Scientist: The target is small ribosomal subunit protein bS6 from Thermosipho: MRIYETMFIIKPDIAEEEREKIAQGVVDYLKEKLGAHVDNVDRWGIRKTAYPLKKYNEADYTIVYFRGEGLDITVLESYFRVRPEFLRWQTFRRIDLEKKEKKQSRKEEGSENSEKVEE

The starting binder is a nanobody, numbered sequentially along its chain: QGQLVESGGGLVQPGGSLRLSCADAGDRLSLYTSAWYRQAPGKERELVARITTNDTTDYADFVKGRFTISRDNAKSTLYLQMNSLKPEDTAMYYCARLKGPVSSPEVDYWGQGTRVTVSA

A model of the two together, with the target as the first chain:
Amino acid sequence: MRIYETMFIIKPDIAEEEREKIAQGVVDYLKEKLGAHVDNVDRWGIRKTAYPLKKYNEADYTIVYFRGEGLDITVLESYFRVRPEFLRWQTFRRIDLEKKEKKQSRKEEGSENSEKVEE
Amino acid sequence: QGQLVESGGGLVQPGGSLRLSCADAGDRLSLYTSAWYRQAPGKERELVARITTNDTTDYADFVKGRFTISRDNAKSTLYLQMNSLKPEDTAMYYCARLKGPVSSPEVDYWGQGTRVTVSA
Repeated sequence: MRIYETMFIIKPDIAEEEREKIAQGVVDYLKEKLGAHVDNVDRWGIRKTAYPLKKYNEADYTIVYFRGEGLDITVLESYFRVRPEFLRWQTFRRIDLEKKEKKQSRKEEGSENSEKVEE
Repeated sequence: QGQLVESGGGLVQPGGSLRLSCADAGDRLSLYTSAWYRQAPGKERELVARITTNDTTDYADFVKGRFTISRDNAKSTLYLQMNSLKPEDTAMYYCARLKGPVSSPEVDYWGQGTRVTVSA
């Protein structure tokens, strides 16, 4: 099971209620088109940008954690590319989180086996 | 900024049932992993149940089969159906909005809590 993170930035001059709908639209697209399981959504809201993005010095930041097998990430990137409300997006695989979950599972199994092995 | 408001707590006899509700005013419930926590007197808050944006549920071991978490996105309301209640379920129950990755979840925002008392 591969774990992914996508960060996307929405134009700040769009009303807050509409920005929430835009973020919901990304979540819906991940579930319905990519077939992803969405783990969590982290809405940061308006933040200063590290560098100006077009003419904006601030923008609305969102991070979405999702997972699946055989996900076509290029489909997600095309979704962002054709919609003008998105200033920037970046999607990458979180191998560190995959390893952390595997370690957590081994710890639980190891503890049970250790108790059974102990006399 | 949203608010989480719990309701439905009360006094119930052992073996009884309660349905807790959590209204998510101002925020979209469908965007966040939601959870119920509880805190018994003298103890730390502990996870009871959580539900992801894909409606995948997860329960603490002590709940096993007795409680069901659900939500109604149209009403922006999270629920906890509690059946076969025991005196050890007596606690303050909180709804919570979660953030971060599943392996290292953090609570973003807590509700005010609703009291559940299970006694004869």

Where does it sit?

Colleague: Nothing here has been made or tested; both structures and binding effects are predictions. The site spans the target's strand from His37 to Trp44, nearby Tyr65 and the flanking helices. CDR1 meets the helix bearing Glu20 and Val27, CDR2 lies by the target's His37 and Val38, and CDR3 reaches from its Asn40 to its Gln104.

Scientist: The binder's Thr52 hydrogen-bonds to the target's His37. Can I order Thr52Phe without worrying about losing binding?

Colleague: No, predicted binding drops. The design has no reliable pose, but a phenyl ring cannot keep that bond and may be too bulky here.

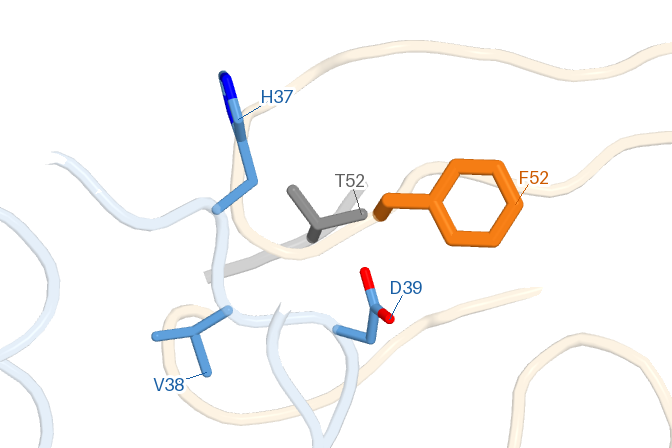
Thr52Phe, with the old side chain gray, the new one orange, and target His37, Val38 and Asp39 blue. These views use one predicted model apiece and draw its polar contacts as dashes; the description keeps to bonds found in a majority of the models.

Scientist: Pro101 in CDR3 rests against the target's Tyr65 and Leu97. Would Pro101Glu make a stronger or weaker candidate?

Colleague: Much weaker, the prediction says. No clear placement emerges; a charge probably suits that hydrophobic patch poorly.

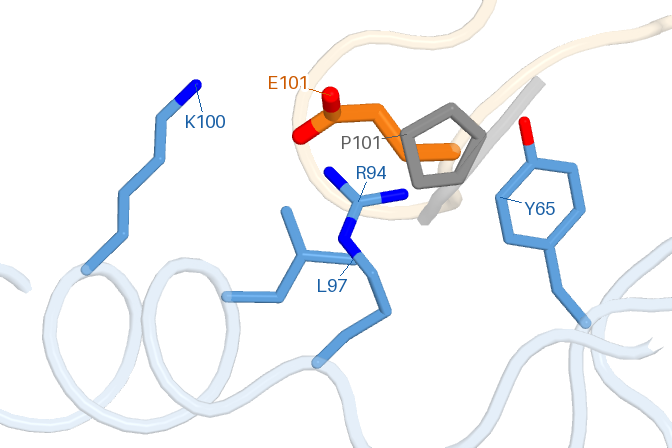
Pro101Glu beside target Tyr65, Arg94 and Leu97.

Scientist: The binder's Thr53 hydrogen-bonds with target Lys31 and Val38, and its Leu98 backbone with target Asn40. Would Thr53Lys with Leu98Ile bind better or worse than the start?

Colleague: Far worse, as modelled, with no dependable pose. Lysine might be repelled by the target's Lys31, but the two mutations cannot be separated.

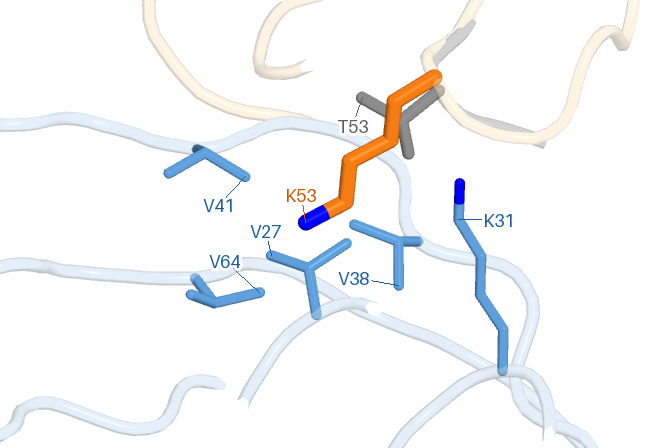
Thr53Lys laid onto the earlier pose, near target Lys31 and Val38.

Scientist: Asn54 in CDR2 touches target Lys31 and His37 and hydrogen-bonds to the backbone of Ala36 and Val38. How does Asn54Leu affect affinity?

Colleague: Predicted affinity decreases. The new contacts are uncertain, though a branched, nonpolar side chain may fit badly against the polar edge of the strand.

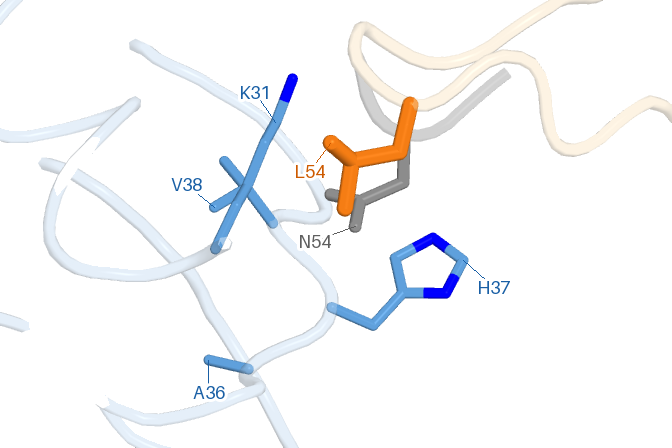
Asn54Leu laid onto the earlier pose, near target Ala36, His37 and Val38.

Scientist: The binder's Leu31 lies against target Gln24 and Val27, and its Pro101 against target Tyr65 and Leu97. Can I safely order Leu31Ile with Pro101Ser?

Colleague: No, binding is expected to fall, and the pose is unresolved. Isoleucine's different branching or the loss of proline's ring could each loosen the packing.

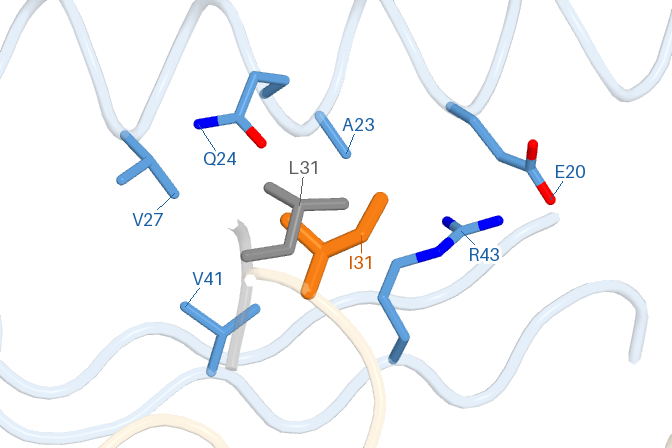
Leu31Ile among target Ala23, Gln24, Val27 and Val41.

Scientist: Back to the binder's Thr53 and Leu98, which bond with target Lys31, Val38 and Asn40. Is Thr53Ile with Leu98Arg stronger or weaker?

Colleague: Much weaker in the prediction, without a trustworthy placement. A larger residue at 53 may crowd the strand, or arginine may disturb CDR3. The start remains the best design so far.

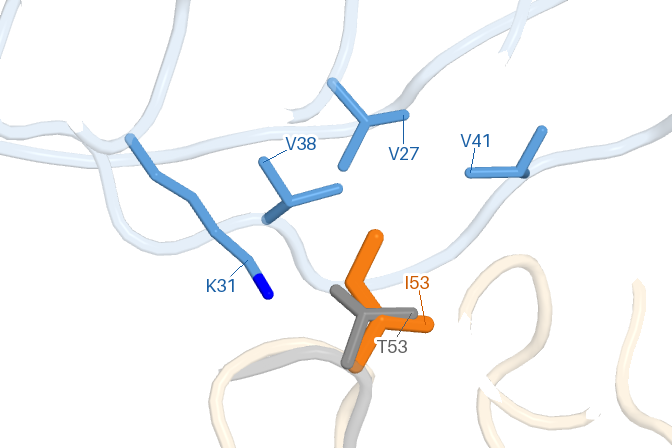
Thr53Ile near target Val27, Lys31 and Val38.

Scientist: The binder's Asn54 bonds to the target backbone at Ala36 and Val38, while its Lys99 only grazes target Asn40 and Asp42. Would Asn54Gly with Lys99Arg bind better or worse?

Colleague: Better, as computed, so both carry forward. Gly54 makes a backbone-to-backbone hydrogen bond with target Val38, while the binder's Thr53 trades its bond to Val38 for packing. Arg99 lies against target Asp42 and Trp44, though near the like-charged Arg47. Glycine may let the loop settle against the strand, and arginine's flat end suits an aromatic ring, but neither can be credited alone.

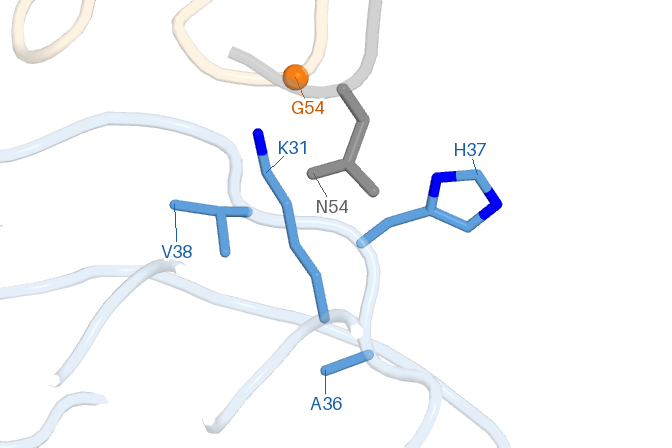
Asn54Gly beside target Ala36, His37 and Val38.

Scientist: The binder's Thr52 now just brushes target Val38 and Asp39, and its Pro101 still meets target Tyr65 and Leu97. What does Thr52Met with Pro101Phe do to affinity?

Colleague: Computed affinity falls sharply. No convincing pose emerges; either larger side chain could prevent a close approach.

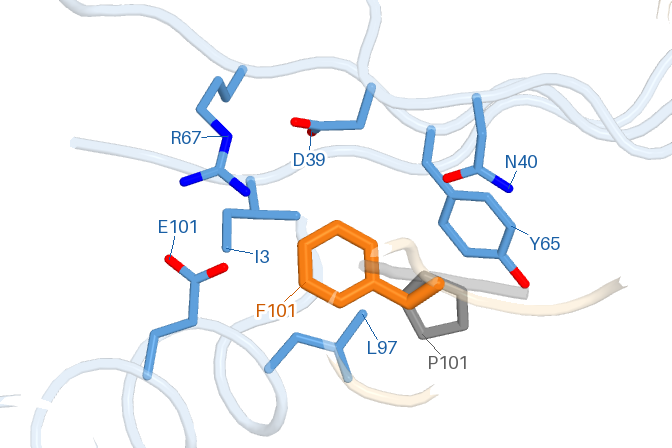
Pro101Phe near target Tyr65, Arg67 and Leu97.

Scientist: Ser34 in CDR1 has no lasting contact with the target. Can I order Ser34Thr without losing binding?

Colleague: Yes, binding is predicted to improve, making this the best design so far. Thr34 has no lasting contact either, but its neighbours shift. The binder's Arg28 gains a backbone hydrogen bond to target Glu20, its Leu31 gains packing against target Val27, and its Arg99 is no longer close to target Arg47. Against that, its Ser30 loses a bond to target Gln24, and its Asp27 approaches the like-charged target Glu16. The extra methyl may act indirectly, by shaping CDR1.

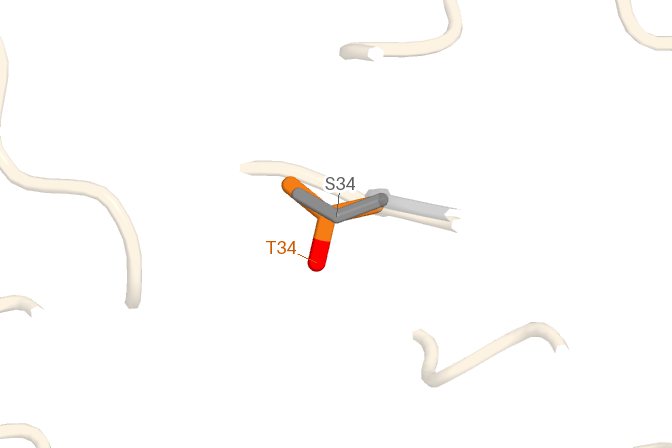
Ser34Thr, with no target residue close enough to draw.

Scientist: The binder's Leu31 now nestles among target Glu20, Ala23, Gln24, Val27 and Val41. Is Leu31Glu a stronger or weaker candidate?

Colleague: Far weaker, by prediction. Its placement is unclear, but burying a carboxylate among valines and beside a glutamate is probably costly.

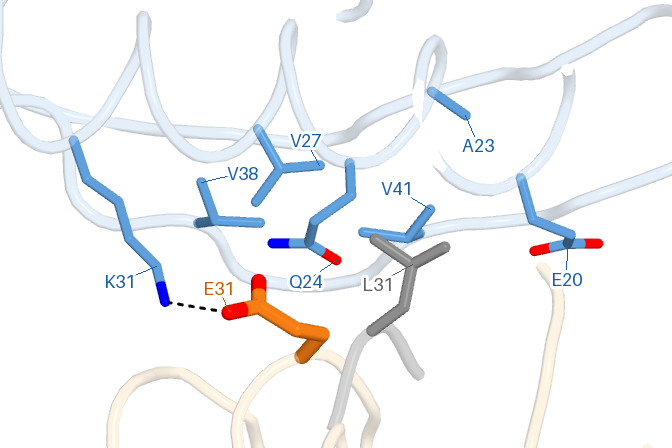
Leu31Glu among target Glu20, Val27 and Val41.

Scientist: Thr56 in CDR2 hydrogen-bonds to target His37. Would Thr56Gln bind better or worse than the best design so far?

Colleague: Worse, as modelled. Gln56 finds no stable partner, and the binder's Arg28 loses its backbone bond to target Glu20. Glutamine is probably too long and flexible to replace the short hydroxyl.

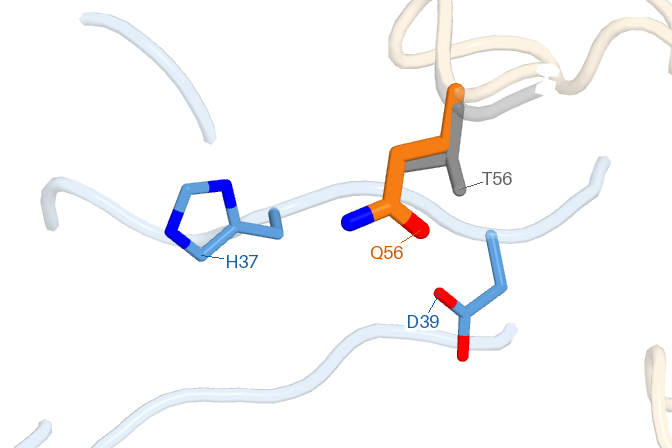
Thr56Gln beside target His37 and Asp39.

Scientist: Take the binder's Leu31 again, between the target's helix and Val41. How does Leu31Tyr affect affinity?

Colleague: Predicted affinity decreases greatly, with no settled pose. The pocket seems ill shaped for a long ring with a polar tip.

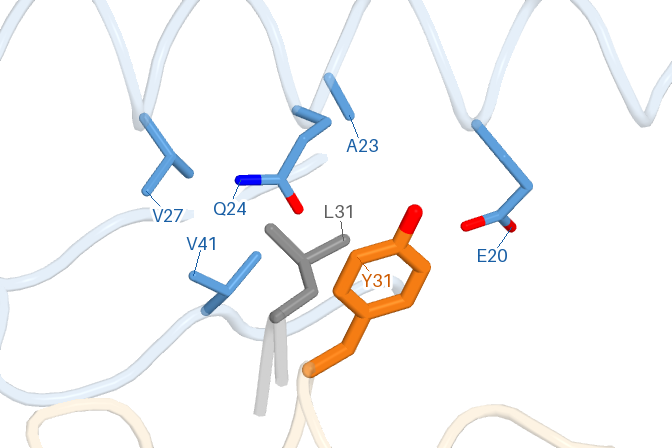
Leu31Tyr among target Ala23, Gln24, Val27 and Val41.

Scientist: That leucine's contacts include target Glu20 and Val27. Can I order Leu31Phe without worry?

Colleague: No, expected binding drops steeply. Phe31 touches target Ala23, Gln24, Val41 and Arg43, but no longer Glu20 or Val27. The binder's Arg28 swaps its backbone bond to Glu20 for a salt bridge, and its Asp27 leaves the target's nearby glutamates. Those charge changes look helpful, so the likely problem is a ring that fits poorly and shifts the loop.

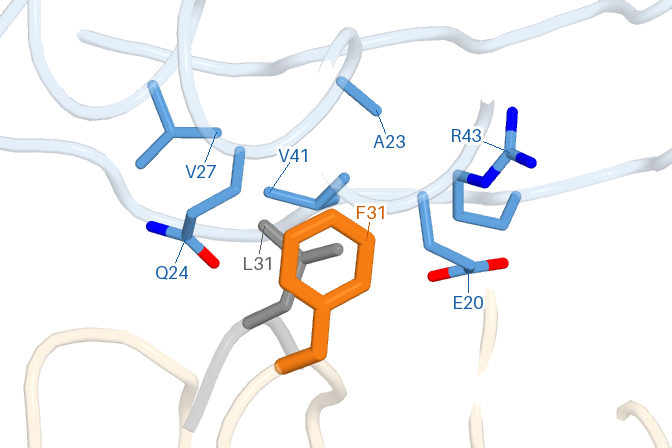
Leu31Phe among target Ala23, Gln24, Val41 and Arg43.

Scientist: And Leu31Gln, replacing the same leucine against target Ala23, Val27 and Val41: stronger or weaker?

Colleague: Much weaker, as computed, and its contacts cannot be trusted. Glutamine is near leucine in size, which suggests the pocket needs nonpolar character as well as fit.

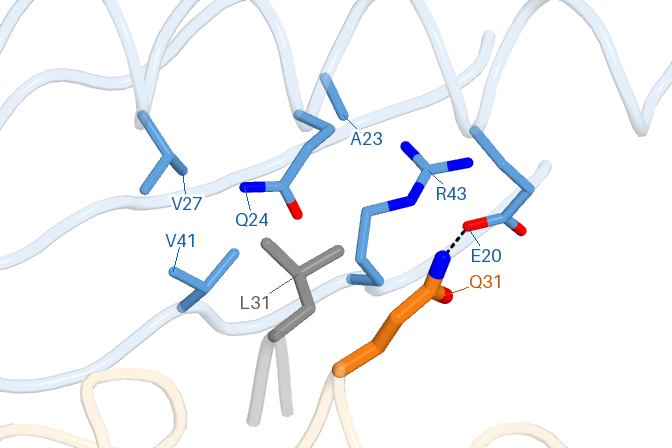
Leu31Gln among target Ala23, Val27 and Val41.

Scientist: The binder's Thr53 leans on target Val38, and its Gly54 bonds to that residue's backbone. Would Thr53Asn with Gly54Asp bind better or worse?

Colleague: Far worse, the prediction says. Asn53 still touches Val38 and hydrogen-bonds to target Lys31, while Asp54 bonds to target His37. However, the backbone bond to Val38 goes, as does the one from binder Arg28 to target Glu20, and binder Asp27 moves away from the target's glutamates. Side-chain bonds may be poor compensation for backbone pairing, though either mutation could be responsible.

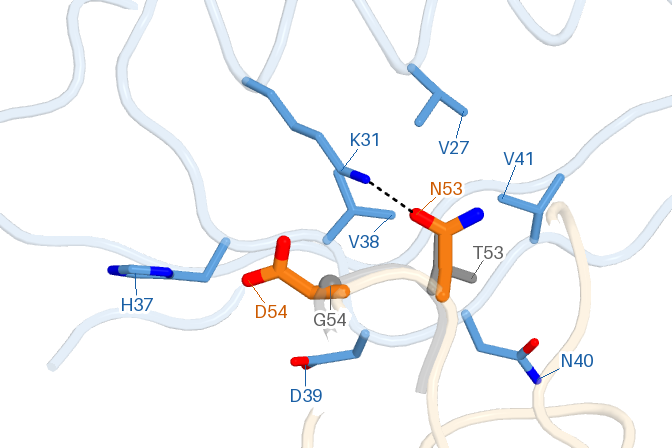
Thr53Asn and Gly54Asp beside target Lys31, His37 and Val38.

Scientist: Tyr32 in CDR1 hydrogen-bonds to target Glu20 and lies against Val41 and Arg43. What is the effect of Tyr32Phe on affinity?

Colleague: A large predicted decrease. Phe32 keeps only Arg43. The binder's Leu31 also loses target Val27 and Val41, and its Arg28 loses the backbone bond to Glu20. The hydroxyl probably anchors this whole stretch of CDR1.

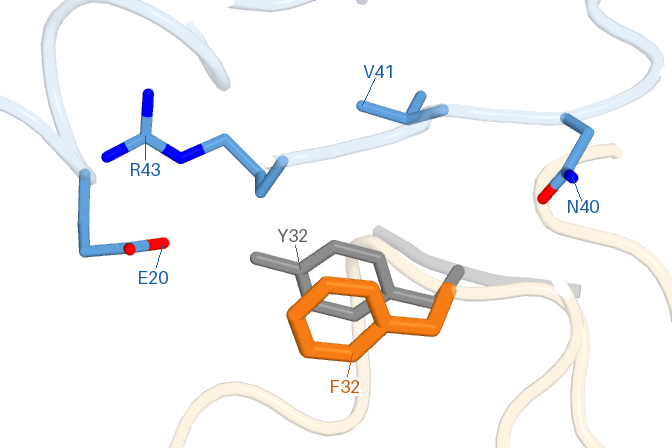
Tyr32Phe beside target Glu20, Val41 and Arg43.

Scientist: Which design comes out best overall?

Colleague: The one carrying Ser34Thr, Asn54Gly and Lys99Arg: QGQLVESGGGLVQPGGSLRLSCADAGDRLSLYTTAWYRQAPGKERELVARITTGDTTDYADFVKGRFTISRDNAKSTLYLQMNSLKPEDTAMYYCARLRGPVSSPEVDYWGQGTRVTVSA

It is predicted to bind far better than the start, with moderate confidence in the interface.

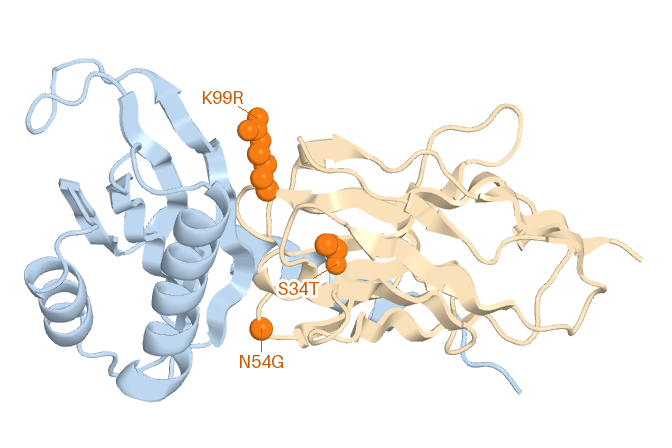
The final complex, with the target pale blue, the binder pale orange, and Ser34Thr, Asn54Gly and Lys99Arg as orange spheres.

Scientist: So what does this target want from a binder?

Colleague: In CDR1, the predictions favor leucine at 31 for the pocket by target Val27 and Val41, tyrosine at 32 with its hydroxyl on target Glu20, and threonine at 34 as indirect support. Along the strand, they favor short Thr56 at target His37, with the binder's Thr33, Leu98 and Gly100 hydrogen-bonding to target Asn40. Gly54 and Arg99 are favored as a pair, meeting target Val38 and Trp44, while Pro101 covers target Tyr65 and Leu97. They disfavor aromatic or polar residues at binder position 31, negative charge at 101, removal of the Tyr32 hydroxyl, and added bulk in CDR2.